# Editing a minibinder against a MATH domain-containing protein

The target, a MATH domain-containing protein from Fabaceae: MDNQKGTSISFETFTWKIENFSKQNTKKLQSKAFRIRGYKWRIRLYPIMKNVDHFSLYLMIADSLPPYGWNRNTYFKLALVNQLDVNKSVVKETQQKFNGGYRSWGSSFVNLSDFYDSKQGYLVNDTCIIEAHVCVSDLSTLEVEANNLNKITPTKDSKLGDQAASNSESTQQEDDKETETEISDESETLSSSTCGSSQTEGEVQSSDLTLKDLLDLASLGKEEAAFVPLLEEACIWHPSLIRSQRKSSRWFKLWAFTSLGQVLHLLKTSKVKDMNEDACNRLRGLWEELVKHSGFQLSWLEPYVQSALGMEAHLDKTGEVNKLKDSVVALEIKMKKLRGELEAAEAEFEVARRALTEARKGFIEMDLSADLGYAMF

The starting minibinder, 67 residues long: FFPFPEADNDEEEDRNRELFMEALKIFKRFFRRRTGRDADDEEITRVFFPGAFDEDADGDFFLPFLQ

Folding the sequences together gives this model.
């Protein structure tokens, strides 16, 4: 059933006009708090983010509320107004549950290059206009309709649930359903034997967990099967790998362990000659992502990764050494040739010198310009 | 739409946001490589913000490296 068909939704609007935008703190900007139907809100803007090239807006709770025990299901729109053509305004609409853990919700709106392009219409005369449209209708009505579609346990509303299936609904059906759902959802841990017992949860089972309890082997690709023995060995020697991933999502576990497996497999199977620039770049990238985001304690592995990354310099040095060896050999050959030419020239010189000596034997050189010596006197 | 990874001070919030955006980029690439499609916002939220869809749960911001 369409929840909106029987309910009138009325948005109240707050407009945030940011003048002299270029002179503002470009890292983060906040609006003043504004009130819609007695609730206080704030808009936060991230015009520039490291490694992110999108303009982002968030709607925030501005009321002083405790860290627990409340929620506020809110239907809202955030708009980056196009001042040259209102039809090109970027408007994003959502319904989100604000609570103590998630007090703000937001999205990316435009590329920064488009935002700062004066021809696009979002920043005109150094002025940016942002709107928040927040629903003022009864949010409980929307939540109740969603709950009616779900199998809501009577324990949430004792008035109706208790009457219809008092004790049996609040204890039997929910327990059975949740137990089966828990077993299905918790199948990652393979704890099928725990369906009758509520005791075996907790730290003891955690200390007995293995890789197969955390990692869904059916999700592995063909090439990733080779990672499993390496990962199992690593988890035996470094139980912190298992502990760090106990609470992570199925998708996060899959990423973390397959990424680690890829590093281990590369280190196991690569040879020095394989660690060229491309291989080192791939390993470096994968390693940096793991260290920064996986949550694994990887200090035990780092020396091996750094050693492998260092092999590119070794390959370069080996090539340099070989070139120098070739140069030495070439020069040795050249020197031998020149020495032979020198020896031949020396032999020619000695032949000529001896021929001159022989030609001079018994011969006294005379000045050809000398007078013949006729005199009287 | 995603929640903002709030913290006790502005410096920590900036760090958490940077880390989330970097991790999101990694996850999107990983998910696309494995499935051939893009993850939707609900799938992403379930990975990084467990409990965001629970009616009365306190939502913990969850980046696994915030151990």
């Amino acid at each position: 059933m369409d929840n909106q068909k029987g309910t009138s939704i009325s948005f109240e609007t707050f407009t945030w006009k940011i003048e002299n935008f270029s002179k503002q703190n470009t890292k983060k900007l906040q609006s003043k708090a504004f009130r819609i139907r007695g609730y206080k809100w704030r808009i936060r803007l991230y015009p520039i983010m490291k490694n992110v090239d999108h303009f982002s807006l968030y709607l925030m709770i501005a009321d002083s509320l405790p860290p627990y025990g409340w929620n506020r299901n809110t239907y809202f729109k955030l708009a980056l107004v196009n001042q040259l053509d209102v039809n090109k305004s970027v408007v994003k609409e959502t319904q989100q549950k604000f609570n103590g853990g998630y007090r703000s919700w937001g999205s990316s709106f435009v590329n920064l290059s488009d935002f700062y392009d004066s021809k696009q219409g979002y920043l005109v005369n150094d002025t940016c206009i942002i709107e928040a449209h927040v629903c003022v209708s009864d949010l409980s009505t929307l939540e109740v309709e969603a709950n009616n579609l779900n199998k809501i346990t009577p324990t949430k509303d004792s008035k109706l649930g208790d009457q219809a299936a008092s004790n049996s609904e609040s204890t039997q059906q929910e327990d059975d359903k949740e137990t089966e759902t828990e077993i299905s959802d918790e199948s990652e841990t393979l704890s099928s034997s725990t369906c009758g017992s509520s005791q075996t949860e907790g730290e003891v089972q955690s200390s007995d967990l293995t890789l197969k309890d955390l990692l869904d082997l059916a999700s592995l690709g063909k090439e990733e099967a080779a990672f499993v023995p390496l990962l199992e060995e690593a988890c035996i020697w470094h139980p912190s790998l298992i502990r760090s991933q106990r609470k992570s999502s199925r998708w996060f576990k899959l990423w973390a362990f397959t990424s680690l497996g890829q590093v281990l497999h590369l280190l196991k199977t690569s040879k020095v000659k394989d660690m060229n620039e491309d291989a080192c770049n791939r390993l470096r990238g994968l390693w940096e992502e793991l260290v920064k985001h996986s949550g694994f304690q990887l200090s035990w592995l780092e020396p091996y990764v750094q050693s492998a990354l260092g092999m590119e310099a070794h390959l370069d040095k080996t090539g340099e050494v070989n070139k120098l060896k070739d140069s030495v050999v070439a020069l040795e050959i050249k020197m031998k040739k020149l020495r032979g030419e020198l020896e031949a020239a020396e032999a020619e010189f000695e032949v000529a010198r001896r021929a001159l000596t022989e030609a001079r034997k018994g011969f006294i050189e005379m000045d050809l310009s000398a007078d013949l010596g006729y005199a009287m006197f | 739409f995603f929640p903002f990874p709030e913290a006790d001070n502005d410096e920590e919030e900036d760090r958490n946001r940077e880390l989330f955006m970097e991790a999101l980029k990694i996850f999107k690439r990983f998910f696309r490589r494995r499935t051939g499609r893009d993850a939707d916002d609900e799938e992403i939220t379930r990975v990084f913000f467990p409990g965001a869809f629970d009616e009365d749960a306190d939502g913990d911001f969850f980046l696994p490296f915030l151990q």

The site spans two surfaces of the target. Strands carrying Y46, Y58, F76 and W105 meet the binder's N-terminal loop and the early part of its first helix. Target helices carrying W251, F252, W255 and H293 meet the rest of that helix, the second helix and the C-terminal loop.

All structures and outcomes here come from computational prediction, and no binding has been measured. Each round edits the parent sequence, meaning the best design so far.

## Round 1: F65Q

Binder F65, in the C-terminal loop, rests against target H293. Does F65Q improve binding, or is it a liability?

It is a predicted liability, and the parent sequence stays. The binder adopts a different pose in which glutamine finds no lasting partner, suggesting that the ring helps hold the tail against the target.

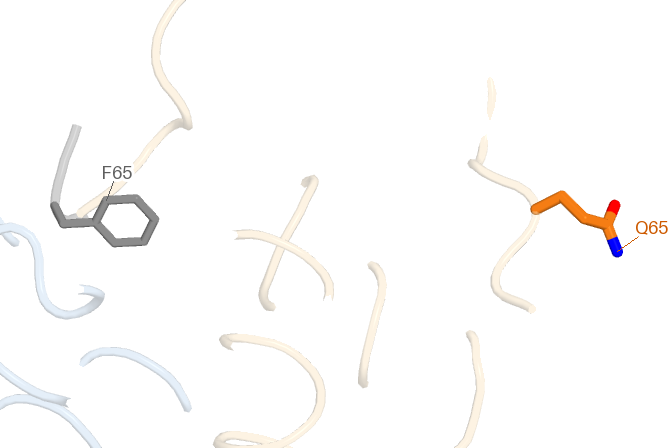
F65Q with the old binder laid onto the new pose, the old side chain gray and the new orange; target residues, blue in close-ups, are too distant to appear here. The close-ups each come from a single predicted structure, whose polar contacts are dashed; some don't hold up in repeat predictions, and the text doesn't count them.

## Round 2: E18F, R46F, F49K and P64I

In the binder's helices, E18 grazes target K50 and R46 grazes target S249. In its C-terminal loop, F49 lies against target Y102 and makes a backbone hydrogen bond to it, while P64 meets target F252. How would E18F, R46F, F49K and P64I change the interaction?

They are predicted to weaken it greatly and are dropped. The binder cannot be placed reliably, so there are no new contacts to interpret, and no single edit can be blamed.

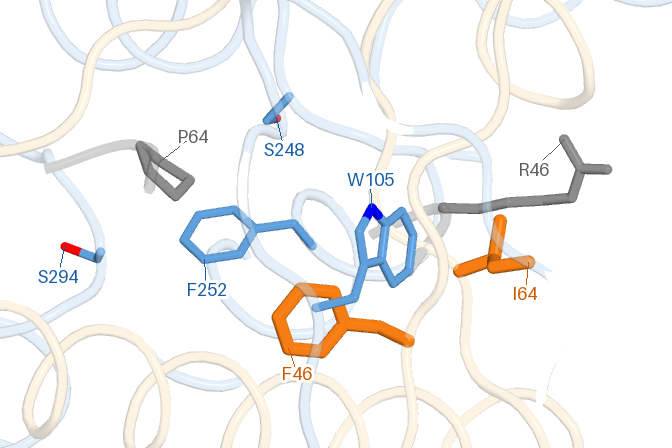
P64I and R46F laid onto the earlier pose, with target W105, S248, F252 and S294.

## Round 3: V47H, F53Q, G59H and F65G

V47, in the binder's second helix, touches target W251. In the following loop, F53 has no regular partner, G59 brushes target G101 and Y102, and F65 meets target H293. What do V47H, F53Q, G59H and F65G do to binding?

They severely impair modelled binding and are discarded. No dependable pose emerges. Losing several hydrophobic side chains may harm both fold and interface, though their shares cannot be separated.

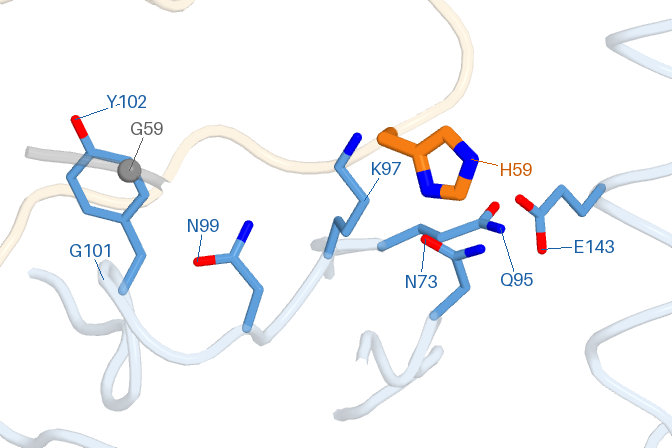
G59H laid onto the earlier pose, with target residues including N99, G101 and Y102.

## Round 4: A57L

Binder A57, in the C-terminal loop, only skims target N99. What is the impact of A57L on binding strength?

Predicted strength is essentially unaffected, so alanine stays. Leucine makes no persistent contact. The pose shifts, adding a salt bridge from binder E13 to target K28 and a backbone hydrogen bond from binder G51 to target Y102, without evident benefit.

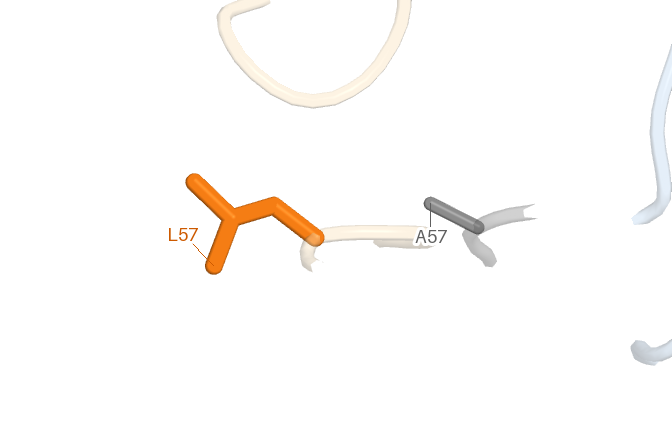
A57L with the old binder laid onto the new pose and no target residue near enough to draw.

## Round 5: F1H and D58E

Binder F1 nestles among target F76, K92, E93, T94, W105, G106 and S107, while D58, in the C-terminal loop, has no stable partner. Do F1H and D58E leave the target bound more firmly than the parent sequence does?

No, less firmly in the prediction, and both are dropped. The pose changes, and neither new residue engages the target. The smaller, more polar histidine probably suits this pocket poorly, although F1H is not tested alone.

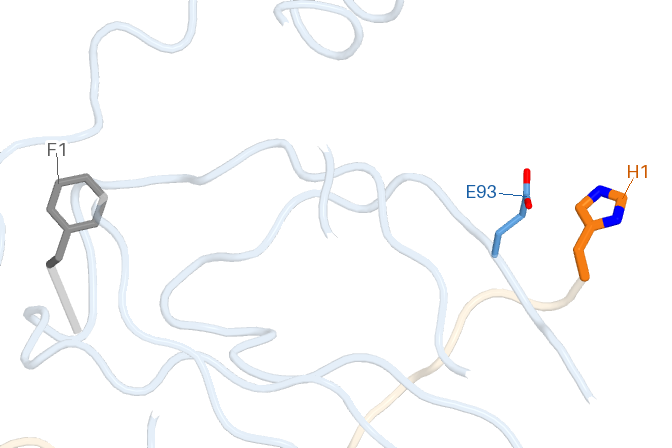
F1H with the old binder laid onto the new pose, showing target E93.

## Round 6: R17F and K25E

In the binder's first helix, R17 lies against target Y46 and M49 and hydrogen-bonds to S56, while K25 bonds to the backbone of target N51. Do R17F and K25E improve binding, or are they a liability?

They improve predicted binding, and both enter the parent sequence. In a shifted pose, F17 touches target Y46, M49 and now Y58, E25 makes no lasting contact, and binder E6 bonds to the backbone of target R103. A ring plausibly suits this aromatic and methionine patch better than a charged side chain, but the pair shares the credit.

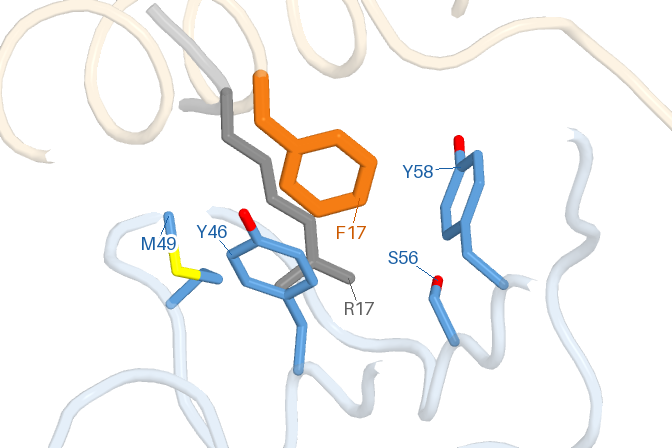
R17F with target Y46, M49, S56 and Y58.

## Round 7: F4L and M21T

F4, in the binder's N-terminal loop, touches target Y46 and Y58 and pairs backbones with S104. M21, in its first helix, meets target V52. How would F4L and M21T change the interaction?

They are expected to leave it much the same, and neither is kept. Those contacts survive, L4 also leans on target S104, and binder E6 hydrogen-bonds to that serine. Smaller side chains seem sufficient at both positions.

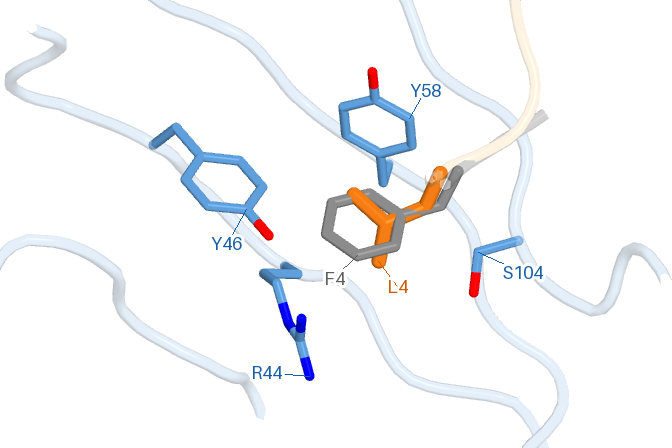
F4L with target R44, Y46, Y58 and S104.

## Round 8: F2Y, F27L, R34M and V47L

Binder F2 pairs backbones with target G106. In the binder's helices, F27, R34 and V47 all touch target W251, and R34 also meets target L254 and forms a salt bridge with E224. What do F2Y, F27L, R34M and V47L do to binding?

They enhance computed binding and are all carried forward. Y2 keeps the backbone bond and adds target Y58 and S107, while L27 moves to target W255. M34 retains only target W251, which L47 also touches while its backbone bonds to target S249.

As the pose shifts, binder E6 and R33 gain salt bridges to target R103 and E224 respectively, and binder D41 bonds to target S108. Binder F49 and A52 stop resting on target Y102. A better fit around the target's tryptophans may contribute, but no edit is isolated.

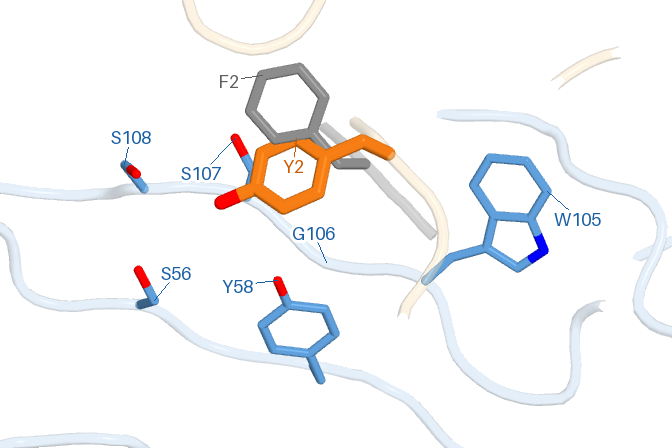
F2Y with target residues including Y58, G106 and S107.

## Round 9: Y2F, E12D, D14E and M34R

Binder Y2 contacts target Y58, G106 and S107. In the first helix, E12 has no regular partner, D14 pairs with target K28 and hydrogen-bonds to Y46, and M34 touches target W251. What is the impact of Y2F, E12D, D14E and M34R on binding strength?

Modelled strength is about the same, so the parent sequence stands. In a shifted pose, F2 keeps target Y58 and G106, D12 stays free, and E14 turns to target K27 and M49. R34 reaches target S219, E224 and L254, while binder E6 and R33 lose their salt bridges. Gains and losses may cancel.

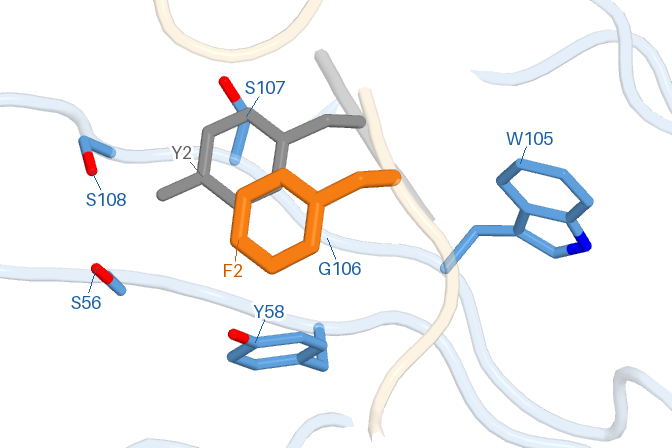
Y2F with target residues including Y58, G106 and S107.

## Round 10: E25S and D56K

Binder E25, in the first helix, sits near the like charge of target D53, and binder loop residue D56 has no settled contact. Do E25S and D56K leave the target bound more firmly?

No, about as firmly by prediction, and neither is retained. Neither new residue engages the target steadily. Removing the charge at position 25 brings no apparent gain, so the repulsion may be minor.

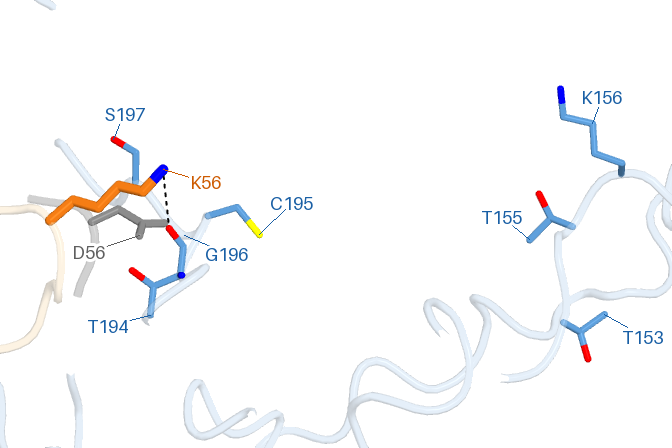
D56K with target residues including T153, K156 and C195.

## Round 11: E22I and F31Y

In the binder's first helix, E22 forms a salt bridge with target K292, and F31 rests on target W251. Do E22I and F31Y improve binding, or are they a liability?

Neither; they are computed to be neutral and are left out. I22 touches target H293, Y31 keeps target W251, and binder L19 loses target K292. Nonpolar contact may make up for the missing salt bridge.

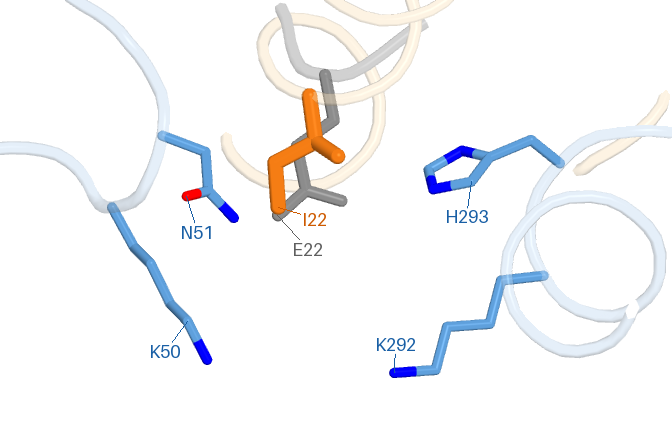
E22I with target K50, N51, K292 and H293.

## Round 12: E12N and A52F

Binder helix residue E12 has no consistent partner, and loop residue A52 lightly brushes target Y102 and W105. How would E12N and A52F change the interaction?

Little change is predicted, and the parent sequence stays. N12 remains free and F52 only grazes target Y102, apparently finding no pocket. Binder M21 gains target H54, while binder E6 and G51 lose their bonds to target R103 and Y102.

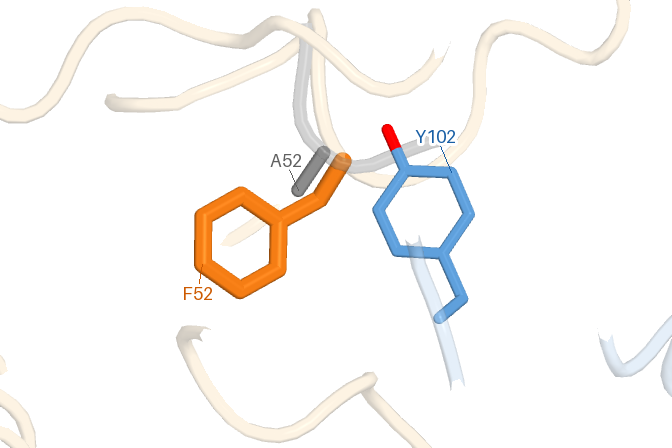
A52F with target Y102.

## Round 13: E6D

E6, in the binder's N-terminal loop, lies along target R103 and forms a salt bridge with it. What does E6D do to binding?

It leaves predicted binding essentially unchanged and is not adopted. Aspartate keeps both interactions, suggesting that either acid can reach the arginine. Binder F1 gains target L78, while binder F4 loses target Y58.

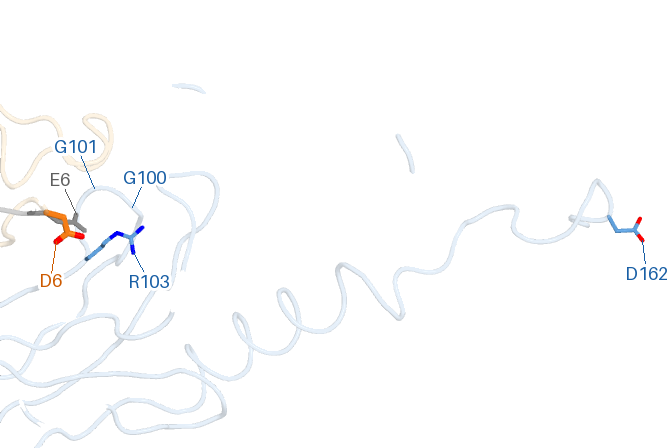
E6D with target G100, G101, R103 and D162.

## Round 14: D58N

Binder D58, in the C-terminal loop, makes no sustained contact with the target. What is the impact of D58N on binding strength?

Computed strength is about the same, so aspartate remains. N58 skims target G101, and binder E6 gains a hydrogen bond to the backbone of target R103. Charge probably matters little at this peripheral position.

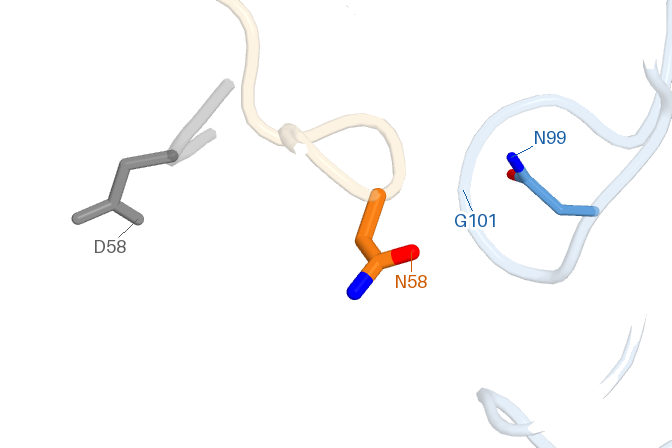
D58N with the old binder laid onto the new pose, showing target N99 and G101.

## Round 15: F4P

Binder loop residue F4 touches target Y46, Y58 and S104, and shares a backbone hydrogen bond with that serine. Does F4P leave the target bound more firmly?

Yes, more firmly in the prediction, and it joins the parent sequence. Proline, which lacks a backbone NH, keeps only target Y58. Binder E25 gains a hydrogen bond to target H54, and the backbone of binder D54 gains one to target Y102. Binder Y2 loses target Y58, and binder E6 loses target R103. These contacts do not clearly explain the gain; proline may stiffen the loop in a useful shape, as leucine would not.

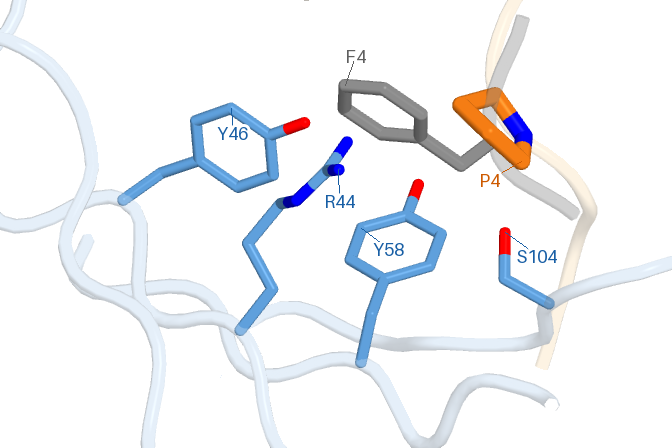
F4P with target R44, Y46, Y58 and S104.

## Round 16: Y2F, D14E, E25R and D41N

Binder Y2 pairs backbones with target G106 and touches S107. In the binder's helices, D14 forms a salt bridge with target K28, E25 bonds to target H54 near D53, and D41 bonds to target S108. Do Y2F, D14E, E25R and D41N improve binding, or are they a liability?

They are a predicted liability and are dropped. F2 keeps only the backbone bond, E14 and R25 lack lasting partners, and N41 moves to target Y68. In the shifted pose, binder F17 trades target Y46 and Y58 for P67, and binder E13 loses target R44. Because Y2F and D14E are tolerated in round 9, E25R or D41N may be responsible, though the surrounding sequence differs.

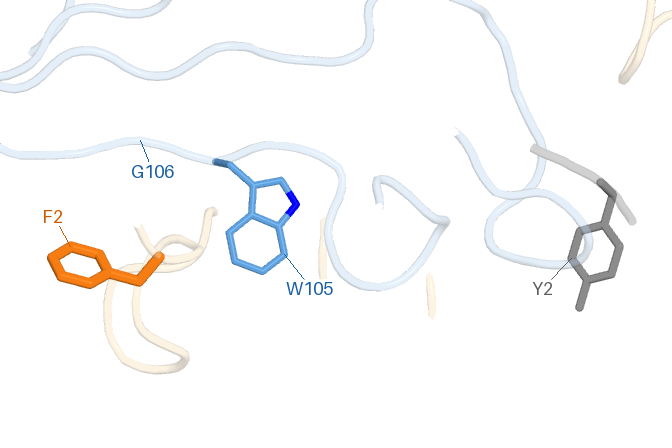
Y2F with the old binder laid onto the new pose, showing target W105 and G106.

## The resulting design

The best design comes from round 15 and carries F2Y, F4P, R17F, K25E, F27L, R34M and V47L. Its predicted binding is far better than the starting design's, and its interface is modelled with confidence.

Its sequence: FYPPPEADNDEEEDRNFELFMEALEILKRFFRRMTGRDADDEEITRLFFPGAFDEDADGDFFLPFLQ

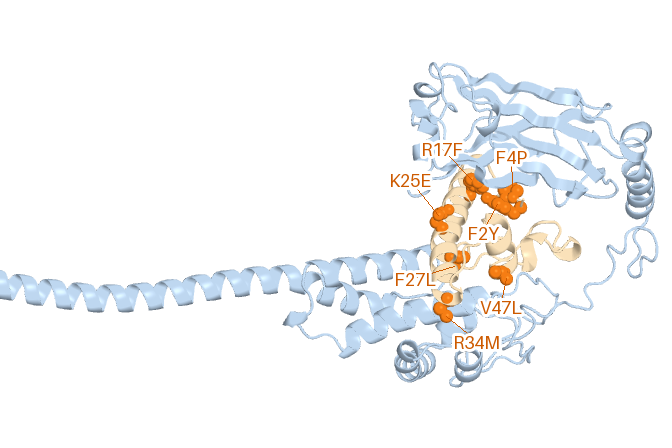
The whole complex, with the target pale blue, the binder pale orange and side chains that differ from the start as orange spheres.

## What this target wants from a binder

On the target's strands, the predictions favor phenylalanine at binder position 1, in the pocket by target F76 and W105. They also favor an aromatic residue at 2 whose backbone pairs with target G106, proline at 4, and phenylalanine at 17 against target Y46, M49 and Y58. Of the retained edits, only F4P is tested alone.

On the target's helices, they favor hydrophobic side chains at binder positions 26, 27, 30, 31 and 47 to 49, covering target W251, F252 and W255. Binder P64 and F65 hold the tail against target F252 and H293. Acids at binder positions 13, 14 and 18 complement target K27, K28 and R44, while binder positions 6, 12, 22, 56 and 57 tolerate the substitutions tried without gain.

The predictions argue against replacing binder F1 or F65 with polar residues, and against removing several hydrophobic side chains from the second helix and C-terminal loop at once. Extra bulk at binder positions 52 and 57 brings no expected benefit.